# Reading an antibody interface on a helix-turn-helix regulator

How does an antibody hold a surface where opposite charges sit beside greasy side chains? That is the problem posed by this helix-turn-helix transcriptional regulator from Actinomycetota. The site runs from a helix, through a long loop mixing acidic and nonpolar residues, to a pair of strands bearing arginine, tryptophan and aspartate.

The target is: MTAAGFGALADPIRLEILARLGDGAEHCVCELLPGSEVAPNLLSYHLGVLRRAGLIAARKRGRWVDYRLVPEALARLLAALPAGPQPERASRRRRAAPGRSGRETS

The starting antibody Fv is: VH: EVQLQQSGAELVKPGASVKLSCTASGFTSIYNDVHWVKQRPEQGLEWIGRITPRTGDTKYDPKFQGKATITADTSSNAAYLQLSSLTSEDTAVYFCARRQGDVPYWGQGTLVTVSS VL: DIVLTQSPASLAVSLGQRATISCRASESVFKGYPIMIHWYQQKPGQPPKLLIYRDSNLASGIPTRFSGSGSRTDFTLTINPVEADDVATYYCQQGLALPWAFGGGTKLEIK

A model of the two together, with the target as the first chain:
């Protein structure tokens, strides 16, 4: 299960699909077409790999299918990785994220 | 609140170039494409092209190839449309559009007037 | 490329009556994907406002008197009943595969 989940992440097209689902909302296929247009059968294959791995969920809406990220499944994969050394944060990166998660004061 | 704020109206001479901007705020994802659409006075809507901001990949309608250049700056959450070798045919309102989920949001439009 | 043909080009309708606007796609499949239609309302000096997405889904905040239907190549926007605030130009759009395509527009007036 965990190895199958990491295997599902190991593809550039599937990583782009997950990035486009990253806001947690439901998205139609129109949102999931990468910049280089992906043929319908190839897109369906990649969506199938992600869905069988439990990383995305599908919901029918008329003649269309909407997709969303399953955050619990992604969290379980991340929990299987070692914590490891923390990245250095002595100087903040350009990506100004001054507020840490959690509202603890100084 | 989701907003696309476009740069102000432009009055330019034939043969010049102009660069229009579209800045997003309130979007939960920086991954969604930014599209540009042209509308000449009292005319319909014409798709110009789009950019995928994360990768810089672009696609244009063939009739705008060489006329339009779309770029993006993810650090400022902005996209740009540059129009070159301006003629009277380029006089139009230019819109940017970007999806939030299934909902396309549109900027307010930028009027470009090319006058001799 | 896909061509969307809207009809009529202009439409005059009495308050309280039904308005029907047609959008016909030149093909039922574009780059391997079926045609997916969005409908917009546009008033002078304003950007297009989404009414209907993916053929028949009502956009948030849009009154239920607007509806969309159709499949394959033939799509319809229906406004029932027509109100004074509905005076505008209406566009259909194919927005799944690129390039996007827009219909020529239908101007709605109150007679």
């Amino acid at each position: 299960m965990t190895a199958a989940g990491f295997g599902a992440l190991a593809d550039p097209i599937r990583l782009e699909i997950l990035a486009r689902l990253g806001d947690g909302a439901e998205h139609c296929v129109c949102e999931l077409l990468p910049g280089s247009e992906v043929a319908p059968n190839l897109l369906s294959y990649h969506l199938g790999v992600l869905r069988r791995a439990g990383l995305i969920a599908a919901r029918k809406r008329g003649r269309w299918v909407d997709y969303r990220l399953v955050p619990e499944a992604l969290a379980r994969l991340l929990a299987a990785l070692p914590a490891g050394p923390q990245p250095e944060r002595a100087s903040r990166r350009r990506r100004a994220a001054p507020g840490r998660s959690g509202r603890e004061t100084s | 609140e989701v907003q696309l704020q476009q740069s102000g109206a432009e009055l330019v001479k034939p043969g010049a170039s102009v660069k229009l901007s579209c800045t997003a705020s309130g979007f939960t994802s920086i991954y969604n494409d930014v599209h540009w659409v042209k509308q000449r006075p009292e005319q319909g809507l014409e798709w110009i092209g789009r950019i995928t901001p994360r990768t810089g990949d672009t696609k244009y309608d063939p009739k705008f190839q060489g006329k339009a250049t779309i770029t993006a700056d993810t650090s400022s959450n902005a996209a740009y449309l540059q129009l070159s070798s301006l003629t009277s045919e380029d006089t139009a309102v230019y819109f940017c559009a970007r999806r939030q989920g299934d909902v396309p949001y549109w900027g307010q439009g930028t009027l470009v007037t090319v006058s001799s | 490329d896909i061509v969307l043909t809207q009809s009529p080009a202009s439409l005059a309708v009495s308050l309280g009556q039904r308005a029907t606007i047609s959008c016909r796609a030149s093909e039922s499949v574009f780059k391997g994907y079926p045609i997916m239609i969005h409908w917009y309302q546009q008033k002078p000096g304003q950007p297009p406002k989404l009414l209907i997405y993916r053929d028949s889904n009502l956009a948030s905040g849009i009154p239920t008197r607007f509806s969309g239907s159709g499949s394959r190549t033939d799509f319809t926007l229906t406004i029932n009943p027509v109100e004074a605030d509905d005076v505008a130009t209406y566009y259909c759009q194919q927005g799944l595969a690129l390039p996007w395509a827009f219909g020529g527009g239908t101007k709605l007036e109150i007679k």

Binder residues always carry VH or VL and are numbered sequentially along each chain; all other residues are the target's. Each variant is compared with the working design, the best so far. All structures and binding effects here are computed, not measured, and may be mistaken.

## The edges of the site

How do VH Asn32→Thr, VL Lys31→Gln and VL Tyr33→Asn alter recognition of the target? Predicted recognition worsens. VL Tyr33 lies against Leu33, Pro40 and Leu43 and hydrogen-bonds to the Val38 backbone, whereas the small asparagine rests on Val29. VH Thr32 and VL Gln31 settle closer to Glu31 and Pro40 respectively, but the pose shifts and VH Arg99 loses its salt bridge to Glu31. Losing the ring's nonpolar cover is a plausible cost.

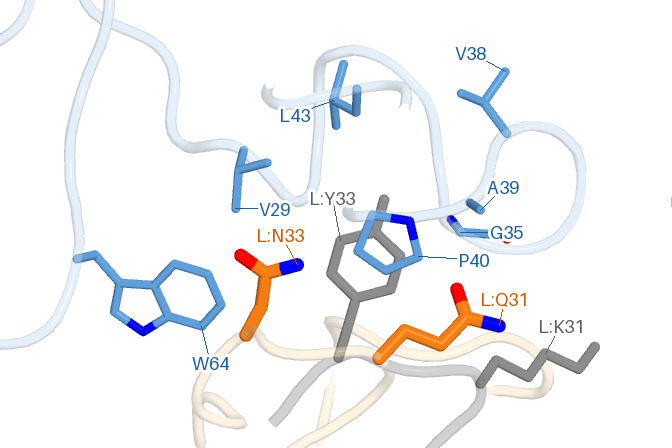
VL Tyr33→Asn and VL Lys31→Gln near Val29, Pro40 and Leu43, with old side chains gray, new ones orange and target residues blue. Throughout, dashed lines are the polar contacts of just the one model drawn; the text follows the consensus of the predictions, so the two can differ.

Does the variant with VH Ser29→Asn and VL Leu96→Ser bind more tightly than the working design? No, far less tightly, by prediction. VH Ser29 only grazes Ala19 and Asp23, while VL Leu96 nestles against Val29, Cys30 and Trp64. The variant cannot be placed reliably, but a small polar serine seems ill suited to that greasy patch.

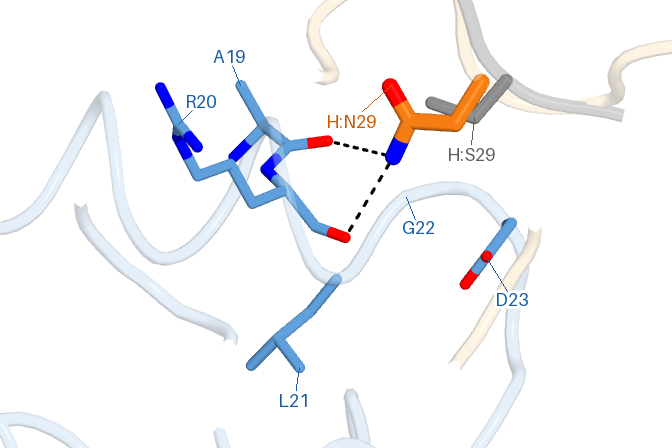
VH Ser29→Asn beside Ala19, Gly22 and Asp23.

Does the antibody bind better with VH Asp102→Ile and VL Tyr33→Arg? No, it is predicted to bind worse. Isoleucine cannot reproduce the hydrogen bond from VH Asp102 to the Cys28 backbone, and arginine brings charge to the tyrosine's nonpolar surroundings. Either could hurt, though the variant's position is too uncertain to tell.

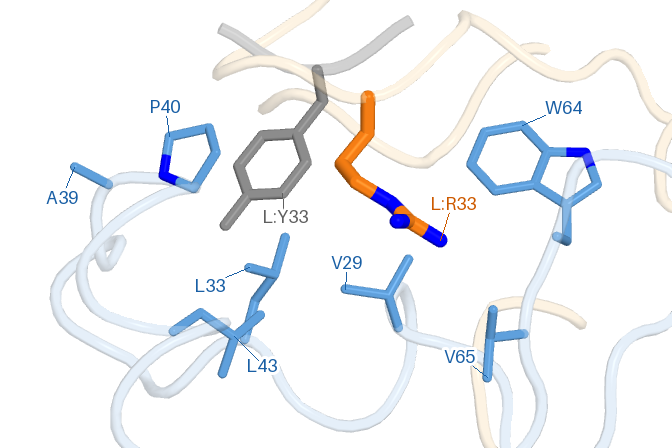
VL Tyr33→Arg near Leu33, Pro40 and Leu43, with the variant laid onto the working design's pose.

## The helix and the long loop

What do VH Asp33→Tyr, VH Arg50→Thr and VH Arg54→Asn do to recognition? It worsens in the model. Two salt bridges to the helix disappear: VH Asp33 with Arg20, and VH Arg54 with Glu16. The new tyrosine hydrogen-bonds to the Pro34 backbone, but neither the threonine nor the asparagine holds a contact. Neutral side chains probably serve this charged helix less well.

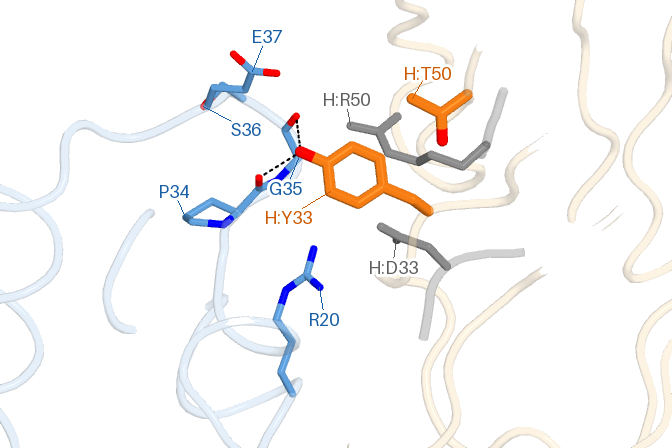
VH Asp33→Tyr and VH Arg50→Thr near Arg20, Pro34 and Gly35.

Is binding tighter with VL Gly32→Arg and VL Tyr33→Phe? No, it is predicted to be far weaker, and no dependable pose emerges. Phenylalanine keeps the ring but lacks the hydroxyl, while arginine adds bulk where VL Gly32 skims Pro40. Glycine permits unusual backbone angles, so its removal may distort this CDR-L1 loop.

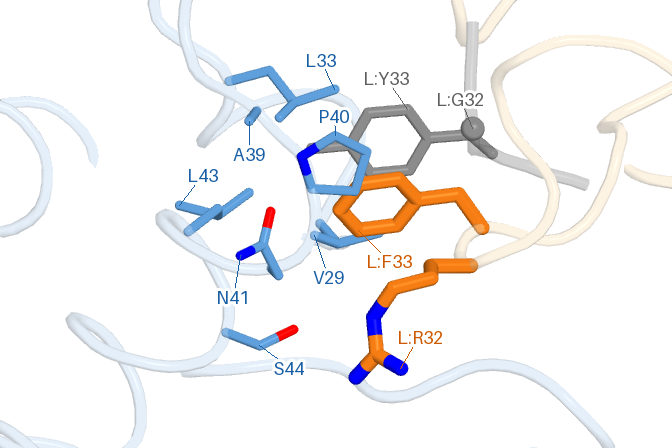
VL Tyr33→Phe and VL Gly32→Arg near Leu33, Pro40 and Leu43.

Do VH Arg99→Val and VH Gly101→Thr, both in CDR-H3, make a better binder? No, a worse one in the prediction. Valine cannot keep the arginine's salt bridge to Glu31, although threonine reaches Ala25. Farther away, VL Phe30 and VL Lys31 gain contacts while VL Tyr33 lets go of Val38 and Leu43. The cost could lie in the lost charge or in this wider rearrangement.

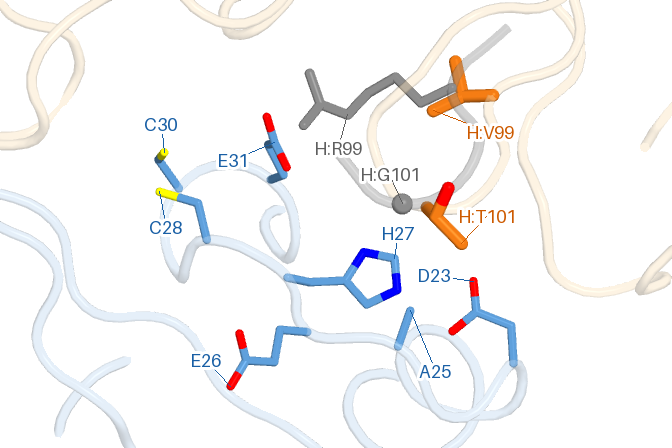
VH Gly101→Thr and VH Arg99→Val near Ala25, His27 and Glu31.

How does recognition respond to VH Asn32→His and VH Arg50→Asn? Predicted recognition is essentially unchanged. The histidine hydrogen-bonds to Asp23, where the original asparagine only brushed Glu31, and VH Lys59 gains a salt bridge to Glu37. VH Arg50's faint contact with Pro34 and Gly35 goes. The new bonds bring no net gain, so the working design remains the starting one.

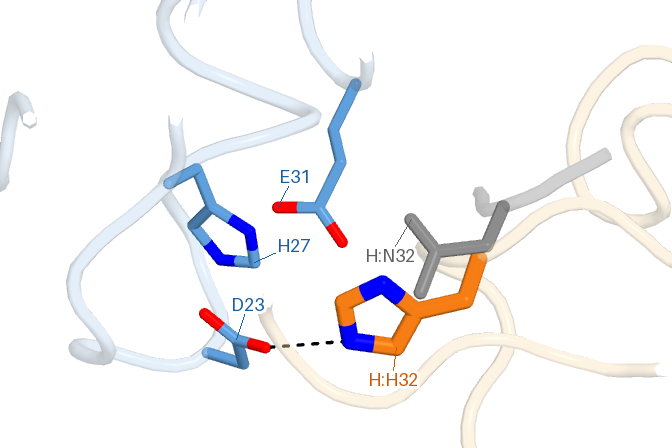
VH Asn32→His near Asp23, His27 and Glu31.

## The strands and the neighbouring loop

Does the variant with VL Ile35→Val and VL Gly95→Ala hold the target more tightly? No, about as tightly in the model, and it is not kept. VL Ile35 hydrogen-bonds to Arg63 through its backbone, which valine does equally well, and neither residue at VL 95 has a steady contact. The VH Arg99 bridge to Glu31 drops out, suggesting that its loss alone need not be costly.

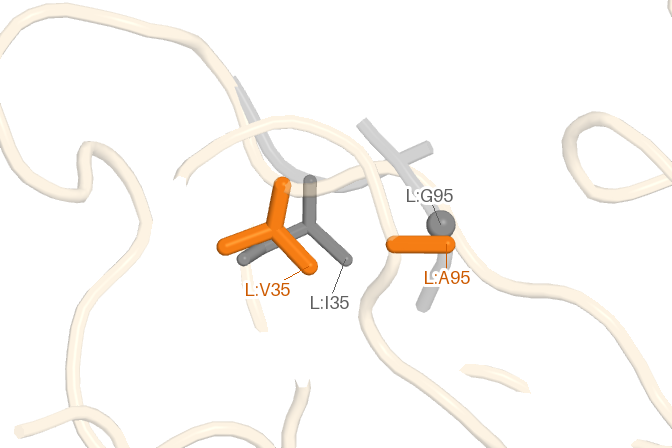
VL Ile35→Val and VL Gly95→Ala, with no target residue close enough to be drawn.

Is binding better with VH Asp102→Phe, VL Gly32→Arg and VL Tyr33→Pro? No, the prediction is far worse. Phenylalanine removes the side chain that bonds to the Cys28 backbone, while CDR-L1 loses both its flexible glycine and its aromatic ring. Without a trustworthy pose, the damage cannot be apportioned.

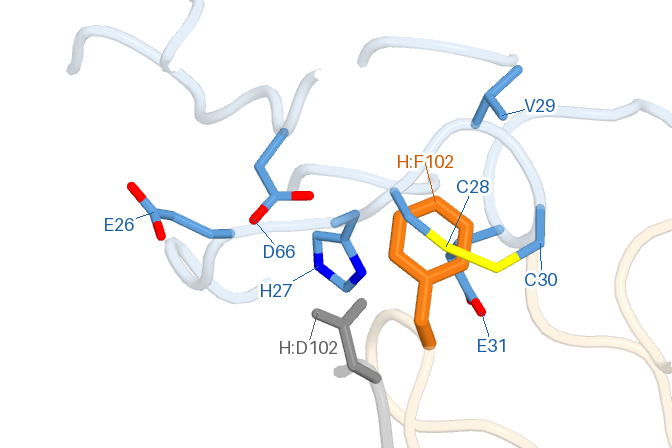
VH Asp102→Phe near Cys28, Glu31 and Asp66, with the variant laid onto the working design's pose.

How do VL Asp55→Met and VL Asn57→Glu in CDR-L2 affect recognition? It is predicted to worsen. The aspartate forms a salt bridge with Arg63 and a hydrogen bond with Trp64, and methionine merely brushes both. Glutamate might seem a natural partner for Arg61, yet it loses the asparagine's hydrogen bond there and finds no replacement. Complementary charge presumably helps only when the geometry fits.

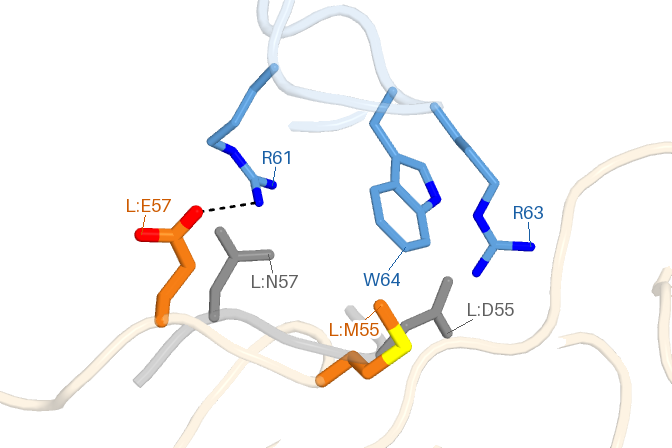
VL Asp55→Met and VL Asn57→Glu near Arg61, Arg63 and Trp64.

Do VH Pro104→Val, VL Leu96→Met and VL Pro99→Gln tighten binding? Yes, predicted binding is tighter, and all three enter the working design. Only VL 96 touches the target, with methionine resting on Cys30 where leucine also reached Val29 and Trp64. VH Tyr31 gains Gly22 and Asp23, while the hydrogen bonds from VL Tyr33 to Val38 and VL Asp55 to Trp64 lapse. The contacts do not clearly explain the gain; replacing two prolines may let the CDR3 loops settle differently.

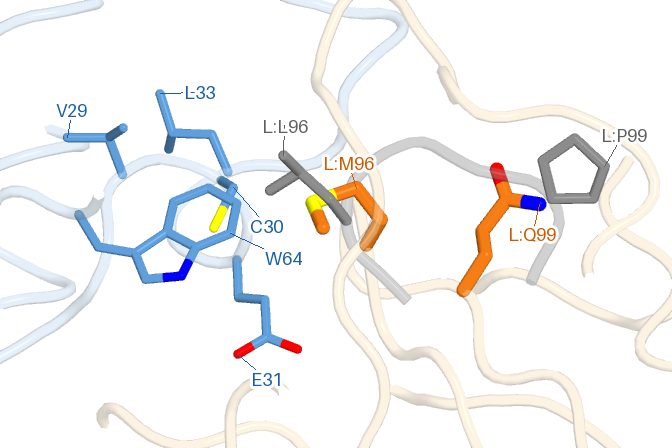
VL Leu96→Met and VL Pro99→Gln, shown with Val29, Cys30 and Trp64.

Does the antibody bind better with VL Met36→Asp and VL Arg54→Thr? No, far worse in the model. VL Met36 covers Cys28, Cys30 and Trp64, while aspartate keeps only Trp64 and puts a negative charge near Glu31. Threonine hydrogen-bonds to Arg61 but gives up the arginine's salt bridge with Asp66. Both substitutions make the binder more negative opposite acidic residues, a likely reason for the drop.

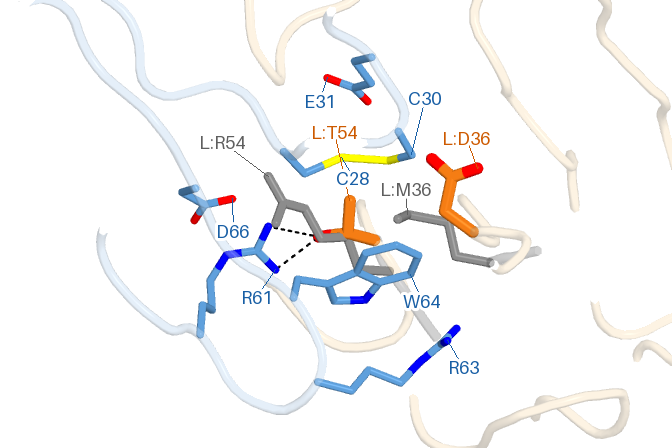
VL Arg54→Thr and VL Met36→Asp near Cys28, Cys30, Glu31, Trp64 and Asp66.

## Around Asp23, Cys30 and Glu31

How do VH Ile30→Val and VH Arg99→Lys alter recognition? Predicted recognition improves, and both are carried forward. VH 30 has no steady contact before or after, and lysine preserves the salt bridge to Glu31. VL Met36 and VL Leu98 now also press against Glu31, and VH Arg50 meets Pro34, although VL Tyr33 loses Leu43. Lysine's smaller charged tip may let neighbours close in, but the valine could contribute too.

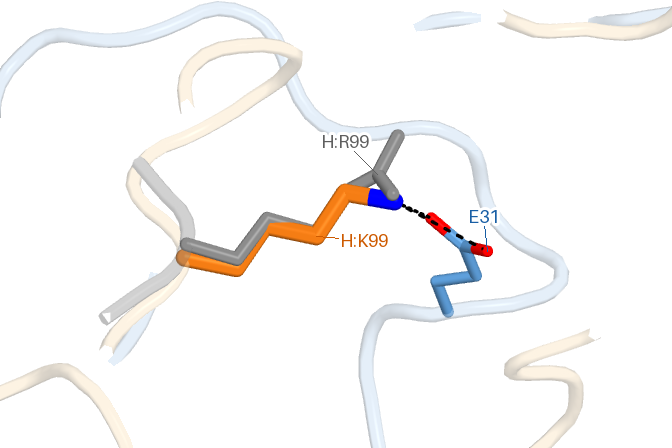
VH Arg99→Lys beside Glu31.

Does the variant with VH Tyr31→Asn and VL Leu98→Phe bind more tightly than the working design? No, less tightly, as modelled. The tyrosine lies over Gly22 and Asp23, and asparagine holds neither; VH Gln100 also loses Asp23. VL Leu98 spans Glu31, Leu33 and Pro34, but phenylalanine keeps only Pro34, perhaps because a rigid ring fits this stretch less closely.

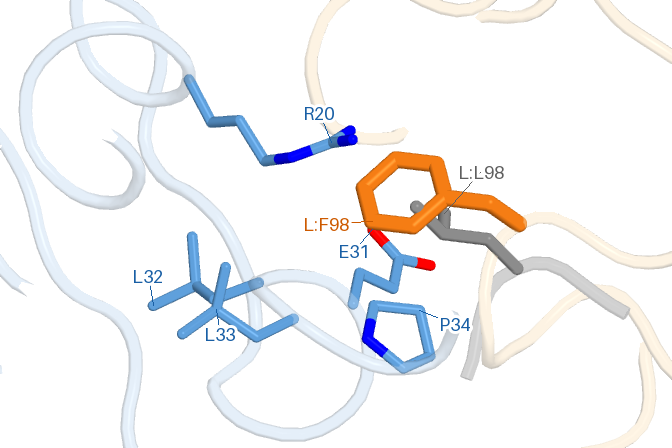
VL Leu98→Phe near Glu31, Leu33 and Pro34.

Is binding better with VH Gly101→Tyr, VL Ile35→Leu and VL Ala97→Gly? No, it is predicted to be far worse. The tyrosine reaches Ala25 and the leucine's backbone bonds to Arg63, but VH Tyr31 and VH Asn32 lose Asp23. VL Ala97 makes backbone hydrogen bonds with Cys30 and Gly35, and glycine keeps only the former. Crowding in CDR-H3 and a looser CDR-L3 are both possible causes.

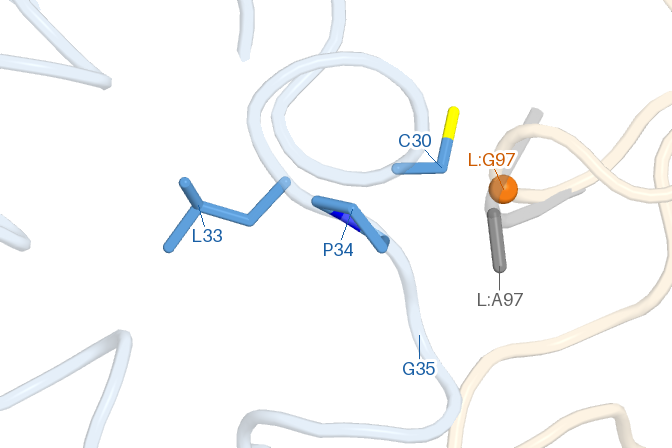
VL Ala97→Gly near Cys30, Pro34 and Gly35.

What happens to recognition with VL Gly32→Ser and VL Ala97→Pro? It worsens sharply in the prediction. Proline touches Cys30, but both of the alanine's backbone hydrogen bonds vanish, probably in part because proline has no amide hydrogen to donate. Serine loses the glycine's slight contact with Pro40, and VH Tyr31 comes away from Gly22 and Asp23.

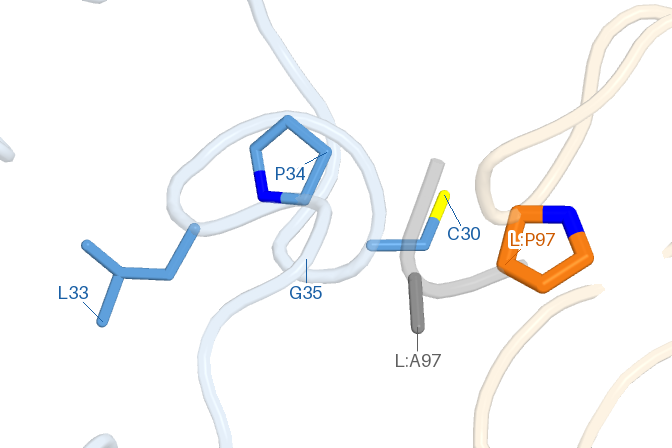
VL Ala97→Pro near Cys30, Pro34 and Gly35.

## What this target wants

The best design carries VH Ile30→Val, VH Arg99→Lys, VH Pro104→Val, VL Leu96→Met and VL Pro99→Gln. It is predicted to bind far better than the starting antibody, with a confidently modelled interface.

Its sequence is: VH: EVQLQQSGAELVKPGASVKLSCTASGFTSVYNDVHWVKQRPEQGLEWIGRITPRTGDTKYDPKFQGKATITADTSSNAAYLQLSSLTSEDTAVYFCARKQGDVVYWGQGTLVTVSS VL: DIVLTQSPASLAVSLGQRATISCRASESVFKGYPIMIHWYQQKPGQPPKLLIYRDSNLASGIPTRFSGSGSRTDFTLTINPVEADDVATYYCQQGMALQWAFGGGTKLEIK

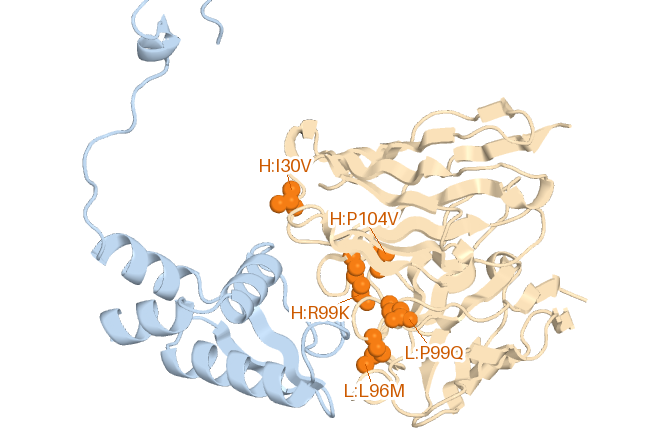
The whole final complex, with the target pale blue, the binder pale orange and side chains that differ from the start as orange spheres.

The predictions favor nonpolar cover along the long loop: methionines at VL 36 and VL 96 against Cys30, leucine at VL 98 against Leu33 and Pro34, and tyrosines at VL 33 by Pro40 and VH 31 by Gly22. Around these they favor matched charges, with VH Asp33 facing Arg20, VH Arg54 facing Glu16, VH Lys99 facing Glu31, VH Asp102 facing Arg61 and VL Arg54 facing Asp66.

They also favor preserving backbone shape, with alanine at VL 97 bonding to the target's main chain and glycines at VL 32 and VH 101. What they disfavor is an acid near Glu31, small polar residues on the nonpolar patch, stripping the polar side chains from CDR-L2, and bulk or proline at those backbone-sensitive positions. Since every variant changes several residues, these preferences are inferred from combinations.